Engineer: The target is elongation factor 1-beta from Thermoplasmata: MAEIYSVYELFPDGDSADVATIAAAVAKAVPAGVEVKKTEVREHVFGLKKVYAEFLLNADDEMIGSKLEDALSGIEGVGSIECVSSTNV

The starting antibody Fv, with heavy (HC) and light (LC) chains each numbered sequentially, is: VH: DVKLVESGGGLVKLGGSLKLSCAASGFKSKYALYSWVRQTPEKRLELVATIRARKGSTYHPDTMKGRFTISRDNAKNTLYLQMSSLKSEDTALYYCARYENYSNFVIAYWGQGTTLTVSS VL: DVVMTQTPLSLPVSLGDPASISCRSSQSLEEDDDDSLHHWYLQKPGQSPKLLIYKVSNRASGVPDKFSGSGSGTDFTLKISRVEAEDQGVYFCSQVVGEQETFGGGTKLEIK

Predicted structure:
């Protein structure tokens, strides 16, 4: 079984999104085949915060990465996401 | 068309006060991170103040020493800079600036600027 | 307080020659995870500044690939492989840390 360990940062939509609510939504938003390993609210700049999250992906589904990105981008209050790293494990 | 238009600049005596305005139009969202950035006669750029438009949180560099206050009227889509106790070193071209992306914090849009001249 | 030092302050360049601008920060940009909020802006004569390079090495939309940025920590460089007349202006580096954005003093690039 091939697995991918991916790290994402989720940035709020504008200056007012409730980052704690975004972080709490991550576990419910991920598609089948994705395990949430870690979710944290971290400081960014100008008093803004971001969500840092680590995932384990079942790579038997070749589309699992794009499915995860679609799910994360769809969380209410998320303005953008960035993949920080993605590593076969 | 997106646009930032500053106004309210002029000639003010030492110790005086002035309020600058910046009208924003054409943006998909009126909520963003906005700043006032000034350019001195020596062409140096300095951040003056920053506001998170939706939440209203403000940030000022220590060098402004509480003399400048950024604010925003979200209904009018207008940014303000209230300046007081003006000094000669406050003479500058004042730009309204809008950050577009909260992952990289670049200033994507600059106005044309409005000039403040502080005279003795 | 962060200080951004640009060198040179004045950069006369022959048409078609390469150019290089250095930016040194008094404070390292690298923190916990994603901390390279170092940018370059170009202000052409009579215009407002415009974004050129963001996050060290990423070109803004519409910026030709003759512009490249590099660096880490406290030392950053902007390079122009072939200078043309439309590249004249003042180049500013900047960095965002905490609740501050600090600009370098500027480098005036002119065709000699």
């Amino acid at each position: 079984m091939a697995e991918i360990y991916s790290v994402y940062e989720l940035f709020p939509d504008g200056d007012s999104a409730d980052v704690a609510t975004i972080a709490a939504a991550v576990a419910k938003a991920v598609p089948a085949g994705v395990e949430v390993k870690k979710t944290e609210v971290r400081e960014h700049v100008f008093g803004l915060k971001k969500v840092y999250a680590e995932f384990l992906l079942n790579a038997d589904d070749e589309m699992i990465g794009s499915k995860l990105e679609d799910a994360l981008s769809g969380i209410e209050g998320v303005g953008s996401i960035e993949c920080v790293s993605s590593t076969n494990v | 068309d997106v646009k930032l238009v500053e106004s309210g600049g002029g000639l003010v005596k030492l110790g005086g006060s002035l309020k600058l305005s910046c009208a924003a139009s054409g943006f998909k969202s009126k909520y963003a991170l906005y700043s006032w950035v000034r350019q001195t006669p020596e062409k140096r750029l300095e951040l003056v103040a920053t506001i998170r438009a939706r939440k209203g949180s403000t940030y000022h560099p220590d060098t402004m020493k509480g003399r400048f206050t950024i604010s925003r009227d979200n209904a009018k889509n207008t940014l303000y800079l209230q300046m007081s106790s003006l000094k000669s070193e406050d003479t500058a071209l004042y730009y309204c600036a809008r950050y577009e992306n909260y992952s990289n914090f670049v200033i994507a849009y600059w106005g044309q600027g409005t000039t403040l001249t502080v005279s003795s | 307080d962060v200080v951004m030092t640009q060198t040179p302050l004045s950069l006369p360049v022959s048409l078609g020659d390469p150019a290089s601008i250095s930016c040194r920060s008094s404070q390292s940009l690298e923190e916990d995870d994603d901390d390279s909020l170092h940018h370059w802006y170009l202000q052409k004569p009579g215009q407002s500044p415009k974004l050129l390079i963001y996050k060290v090495s990423n070109r803004a939309s519409g910026v030709p690939d003759k512009f490249s940025g590099s660096g880490s920590g406290t030392d950053f460089t902007l390079k122009i492989s072939r200078v043309e007349a439309e590249d004249q202006g003042v180049y500013f580096c900047s960095q965002v840390v905490g609740e501050q954005e600090t600009f370098g003093g500027g480098t005036k690039l002119e065709i000699k």

Analyst: All structures and binding effects here are computed and would need confirming by experiment.

Engineer: The first step is HC R52->G/Y102->P/S103->R. HC R52 contacts target G47 and L48, HC Y102 target G14, D15, H44 and L48, and HC S103 target F11 and E82. Is this predicted to make a weaker binder?

Analyst: Not weaker, just equivalent in the prediction. No reliable pose emerges to explain why, and the start remains the working design.

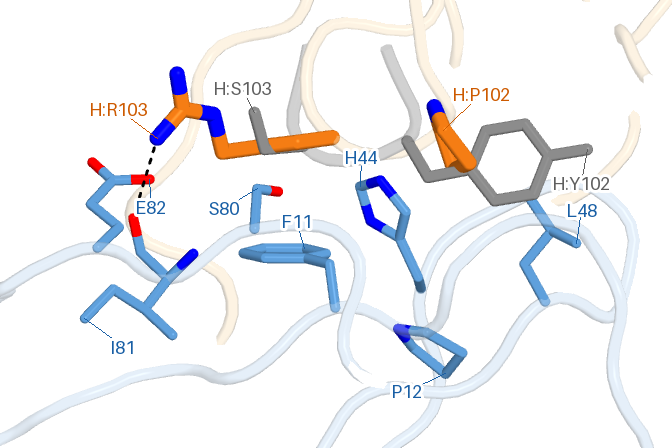
HC Y102->P/S103->R near target F11, H44 and E82, with old side chains gray, new ones orange and target residues blue. These views use one predicted model apiece and draw its polar contacts as dashes; some don't hold up in repeat predictions, and the text doesn't count them.

Engineer: HC S103 hydrogen-bonds to target E82, and LC E99 lies against target F46. Is modelled binding better with HC S103->A/LC E99->P?

Analyst: No, it is predicted to be worse, so both are dropped. Losing the hydroxyl or constraining the backbone with proline could hurt, but the pose is too uncertain to tell.

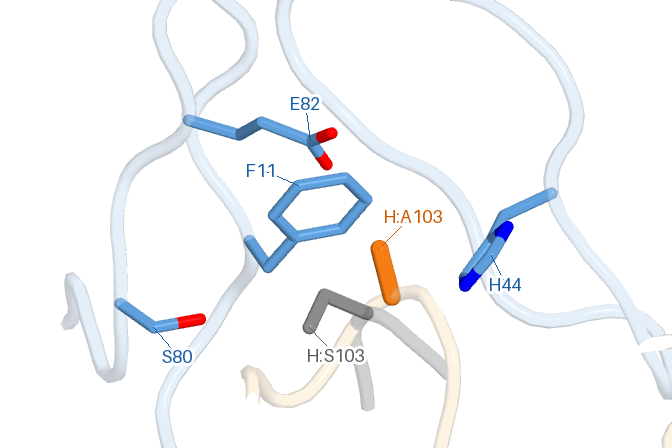
HC S103->A beside target F11 and E82.

Engineer: Does HC R52->L alone strengthen the computed hold? The arginine hydrogen-bonds to the target's G47 backbone and touches its L48.

Analyst: Yes, it greatly strengthens predicted binding and gives a new working design. Leucine packs against target D15 and L48. HC A53 gains a backbone hydrogen bond with target D15, and HC R54 a salt bridge with target D13, though HC L33 leaves target F46. A compact hydrophobic side chain probably suits target L48 and lets the surrounding loop settle.

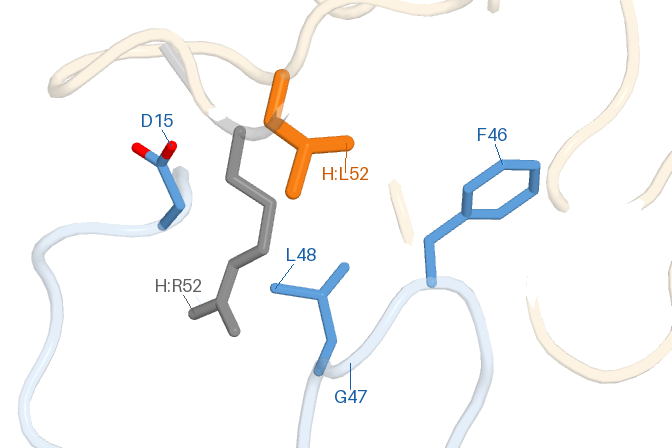
HC R52->L among target D15, G47 and L48.

Engineer: Next is HC S103->R/LC D33->Y. The serine touches target F11 and E82, and the aspartate pairs with target K50. Is the binder expected to be weaker?

Analyst: Not weaker, just equivalent as modelled, and neither is kept. Arginine retains the packing without the hydrogen bond to target E82, and tyrosine finds no lasting contact. The lost polar links seem to matter little.

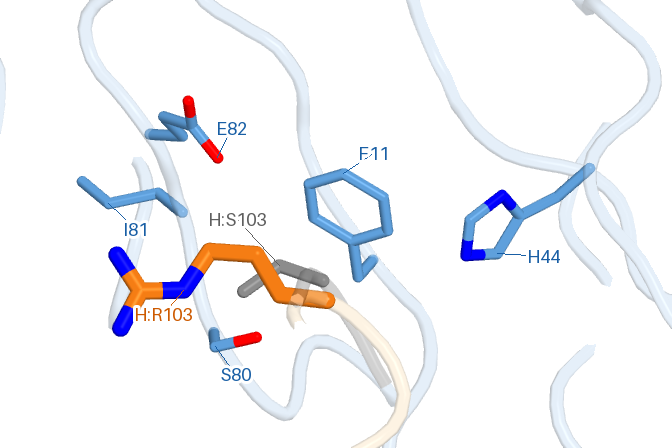
HC S103->R near target F11 and E82.

Engineer: Is it predicted to bind better with HC Y31->F/Y102->A/S103->R? HC Y31 has no stable contact, HC Y102 touches target D13, G14, H44 and L48, and HC S103 target F11 and E82.

Analyst: Yes, far better by prediction, and all three join the working design. HC F31 packs on target G14, D15 and L48 and makes a backbone hydrogen bond with target D13. HC A102 touches target P12 and keeps its backbone bond to target H44, while HC R103 rests on target F11. Shrinking HC 102 may free room for the phenylalanine, though no replacement can take sole credit.

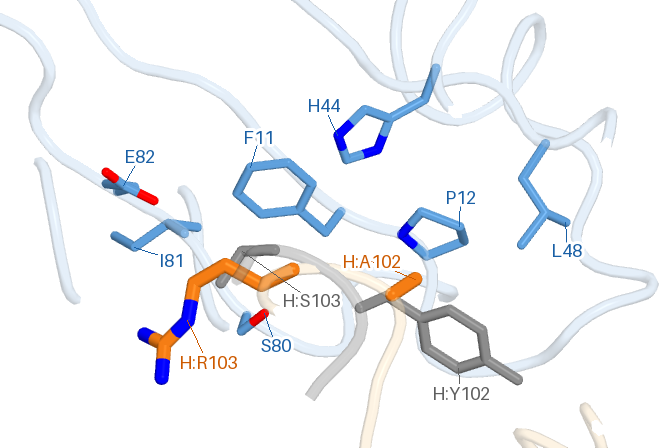
HC Y102->A/S103->R near target F11, P12 and H44.

Engineer: LC D33 now has no regular partner, and LC E101 grazes target F46. Does LC D33->Y/E101->L strengthen modelled binding?

Analyst: No, predicted binding stays roughly where it was, so neither stays. Tyrosine makes no stable contact and leucine only brushes target F46; both are probably too peripheral.

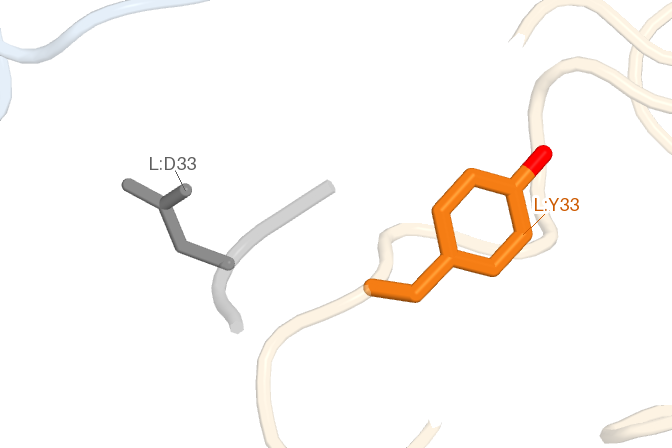
LC D33->Y, with the old binder laid onto the new pose and no target residue close enough to draw.

Engineer: HC F31 contacts target D13 through D15 and L48, HC K55 target D15 and S16, and LC L37 target V45. Does HC F31->I/K55->L/LC L37->I weaken computed binding?

Analyst: Yes, the predicted binder is far weaker and is set aside. HC I31 loses the phenylalanine's contacts, while the other two keep theirs. That suggests branched isoleucine cannot replace the flat ring, although that replacement is not isolated.

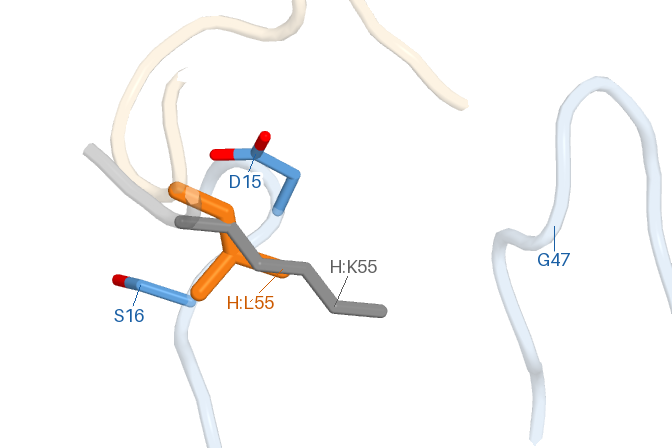
HC K55->L beside target D15 and S16.

Engineer: Is binding expected to improve with HC K30->R/R54->S/LC E99->L? The old residues touch target D13, D15 and F46, respectively.

Analyst: No, the prediction is far worse, and the working design stands. HC R30 keeps the salt bridge but not the packing, HC S54 disengages, and LC L99 still touches target F46. HC F31 also leaves target L48. Several small losses may add up, with no clear culprit.

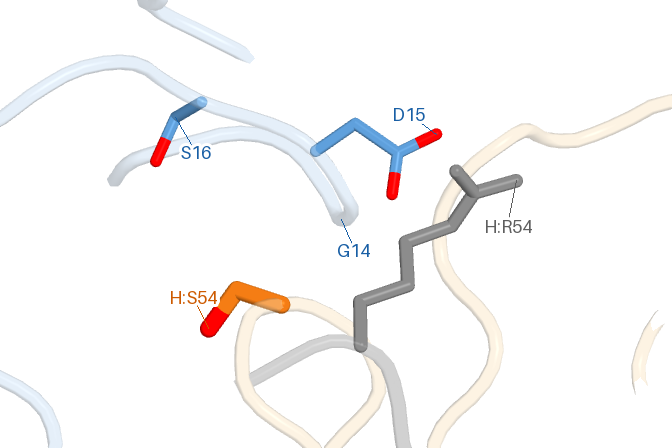
HC R54->S near target G14, D15 and S16.

Engineer: HC S29 skims target D13, HC Y99 packs against target F46, and LC V97 skims target V45. Does HC S29->A/Y99->E/LC V97->I tighten the predicted hold?

Analyst: No, modelled binding gets much weaker, so these are discarded. Both HC positions lose contact, HC F31 loses its backbone bond to target D13, and LC I97 remains marginal. Replacing an aromatic ring with a charge beside hydrophobic target F46 is a plausible cause.

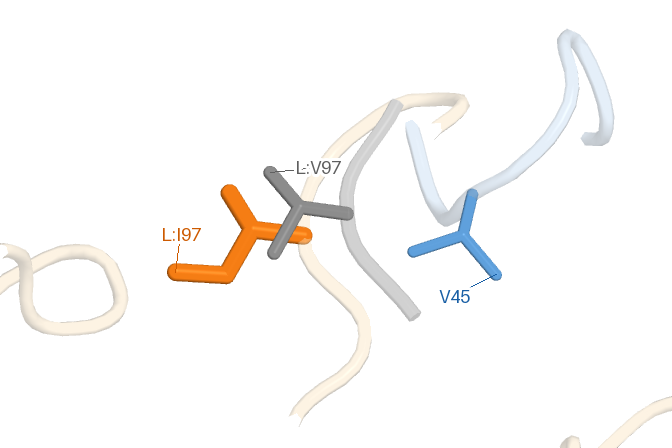
LC V97->I beside target V45.

Engineer: HC L33 and LC E99 both touch target F46 in the working design. Is HC L33->V/LC E99->T expected to make it weaker?

Analyst: Not weaker; predicted to be stronger, in fact, and both carry forward. HC V33 packs on target D15, LC T99 stays on target F46, and HC K55 gains a hydrogen bond to the target's G47 backbone. Smaller side chains and less charge beside target F46 may improve the fit, but the two effects cannot be separated.

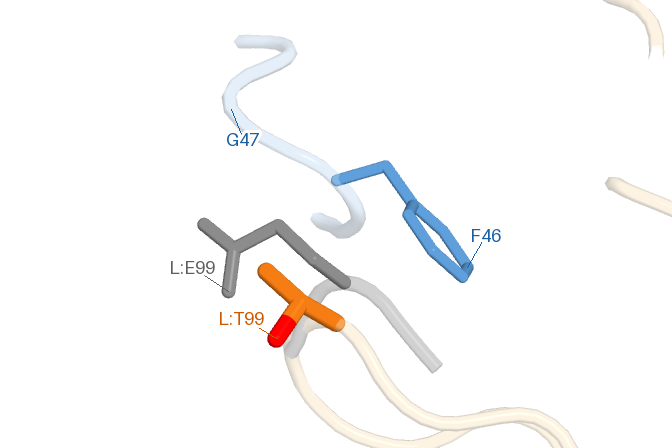
LC E99->T beside target F46 and G47.

Engineer: Is the design predicted to bind better with HC T50->H/F105->Y/LC D33->Q? HC T50 touches target F46, HC F105 target V45, F46 and L48, and LC D33 sits near the like charge of target E9.

Analyst: No, about the same by prediction, and none is retained. Both new rings preserve the packing, while glutamine removes the charge without finding a partner. Apparently these positions accept somewhat larger polar rings without benefit.

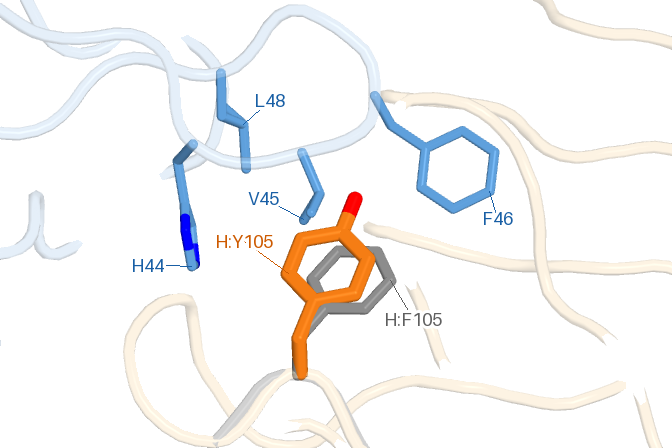
HC F105->Y against target V45, F46 and L48.

Engineer: HC R54 and K55 both bond to target D15 through their backbones, and the lysine also contacts target S16 and G47. Does HC R54->S/K55->T strengthen predicted binding?

Analyst: No, computed binding stays about level, leaving the working design unchanged. Serine keeps the backbone bond and adds its own to target D15; threonine retains only target S16. Neither positive charge seems essential, and the serine alone probably does not explain its earlier setback.

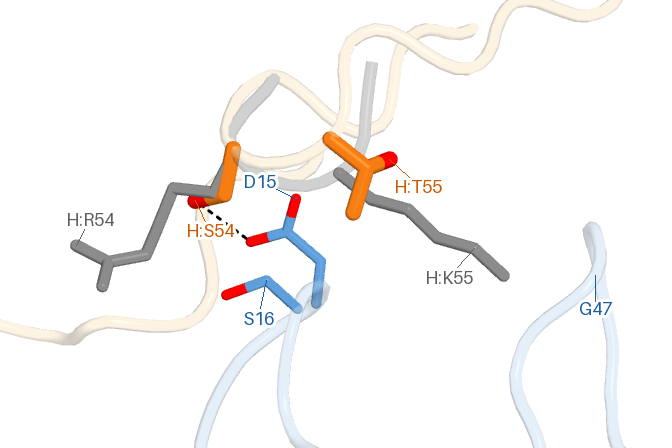
HC R54->S/K55->T near target D15, S16 and G47.

Engineer: Is the binder predicted to be weaker with HC F105->W/LC G98->T? The phenylalanine covers target V45, F46 and L48, and the glycine shares a backbone hydrogen bond with target F46.

Analyst: Yes, much weaker in the model, so both are dropped. Those contacts survive, but HC K55 loses target G47, and LC D34 and D35 approach like charges, despite a new salt bridge to target K50. Crowding is possible, though the contacts do not clearly explain so large a drop.

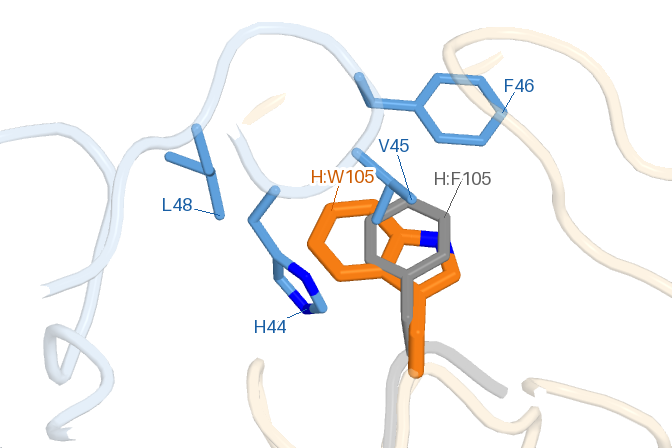
HC F105->W against target V45, F46 and L48.

Engineer: HC R54 packs against target D15 besides bonding to it. Is computed binding better with HC R54->D?

Analyst: No, it is predicted to be about the same, and arginine stays. The backbone bond persists even with two acids close together, suggesting that the backbone matters more here than the charge.

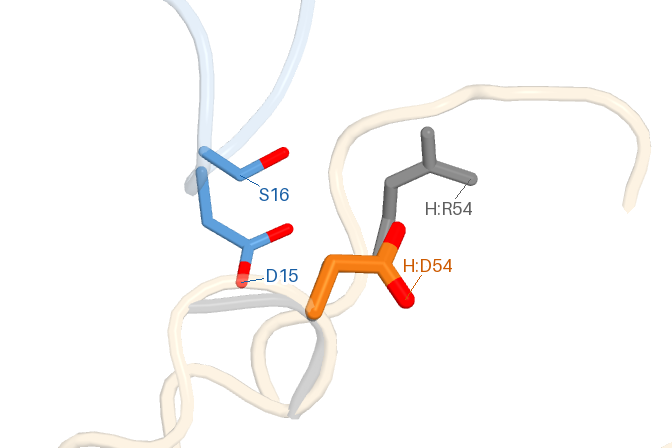
HC R54->D beside target D15 and S16.

Engineer: HC V33 and A53 contact target D15, and LC L37 packs on target V45. Does HC V33->I/A53->V/LC L37->E strengthen the modelled hold?

Analyst: No, predicted binding gets far weaker, and none is kept. Without a dependable pose, extra bulk around target D15 and a charge against target V45 are only suspects.

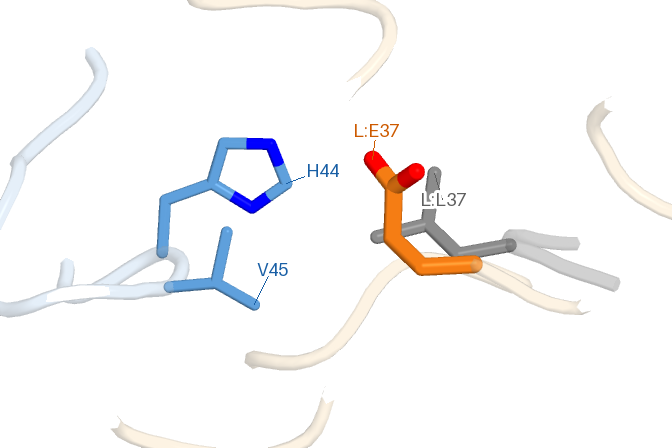
LC L37->E near target H44 and V45.

Engineer: HC A53 bonds to target D15 by its backbone, LC D33 lies near target E9, and LC D34 brushes target H44, V45 and K50. Does HC A53->G/LC D33->W/D34->H weaken predicted binding?

Analyst: Yes, it is modelled as weaker and is not adopted. LC W33 reaches target Y52 and V84, and LC H34 bonds to target E9. However, HC G53 scarcely meets target D15, and HC A32, V33 and L52 lose it. Loosening that grip probably outweighs the gains.

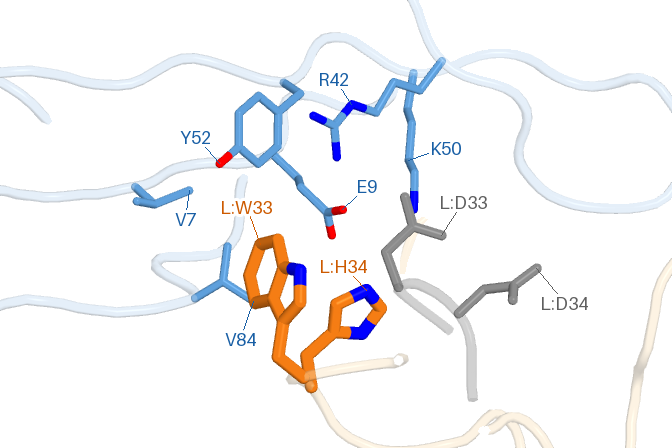
LC D33->W/D34->H near target E9, Y52 and V84, with the old binder laid onto the new pose.

Engineer: HC T50 rests on target F46, and HC R54 on target D15. Is modelled binding better with HC T50->L/R54->Y?

Analyst: No, about the same in the prediction, so neither is kept. Both preserve the old contacts, again suggesting tolerant positions.

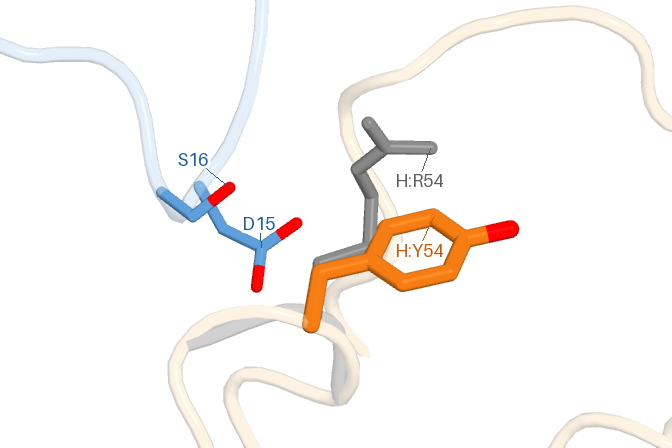
HC R54->Y beside target D15 and S16.

Engineer: Which design is best overall?

Analyst: The one with HC Y31->F/L33->V/R52->L/Y102->A/S103->R/LC E99->T, predicted to bind far better than the start, with a confidently modelled interface: VH: DVKLVESGGGLVKLGGSLKLSCAASGFKSKFAVYSWVRQTPEKRLELVATILARKGSTYHPDTMKGRFTISRDNAKNTLYLQMSSLKSEDTALYYCARYENARNFVIAYWGQGTTLTVSS VL: DVVMTQTPLSLPVSLGDPASISCRSSQSLEEDDDDSLHHWYLQKPGQSPKLLIYKVSNRASGVPDKFSGSGSGTDFTLKISRVEAEDQGVYFCSQVVGTQETFGGGTKLEIK

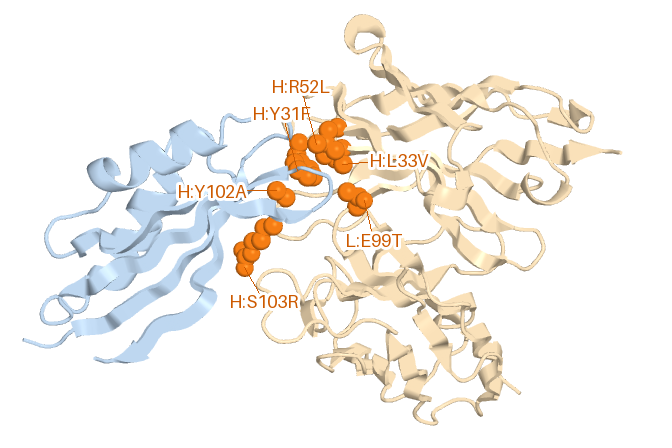
The whole final complex, with the target pale blue, the binder pale orange and side chains that differ from the start as orange spheres.

Engineer: What does this target want from a binder?

Analyst: The predictions favor gripping two patches. Target V45, F46 and L48 suit hydrophobic and aromatic partners: HC L52, Y59 and F105, and LC L37 and V96, with LC G98 supplying a backbone bond. The target's D13 to S16 loop suits backbone hydrogen bonds from HC 31, 32 and 53 to 55, supported by a phenylalanine at HC 31 and compact HC V33 and A53. Small HC A102 and long HC R103 cover target F11 alongside.

HC 50, HC 54 and LC 33 appear tolerant. The predictions argue against acids at HC 99 or LC 37, added bulk at HC 105 together with LC 98, and loosening the hold on target D15, though these warnings all come from combined replacements.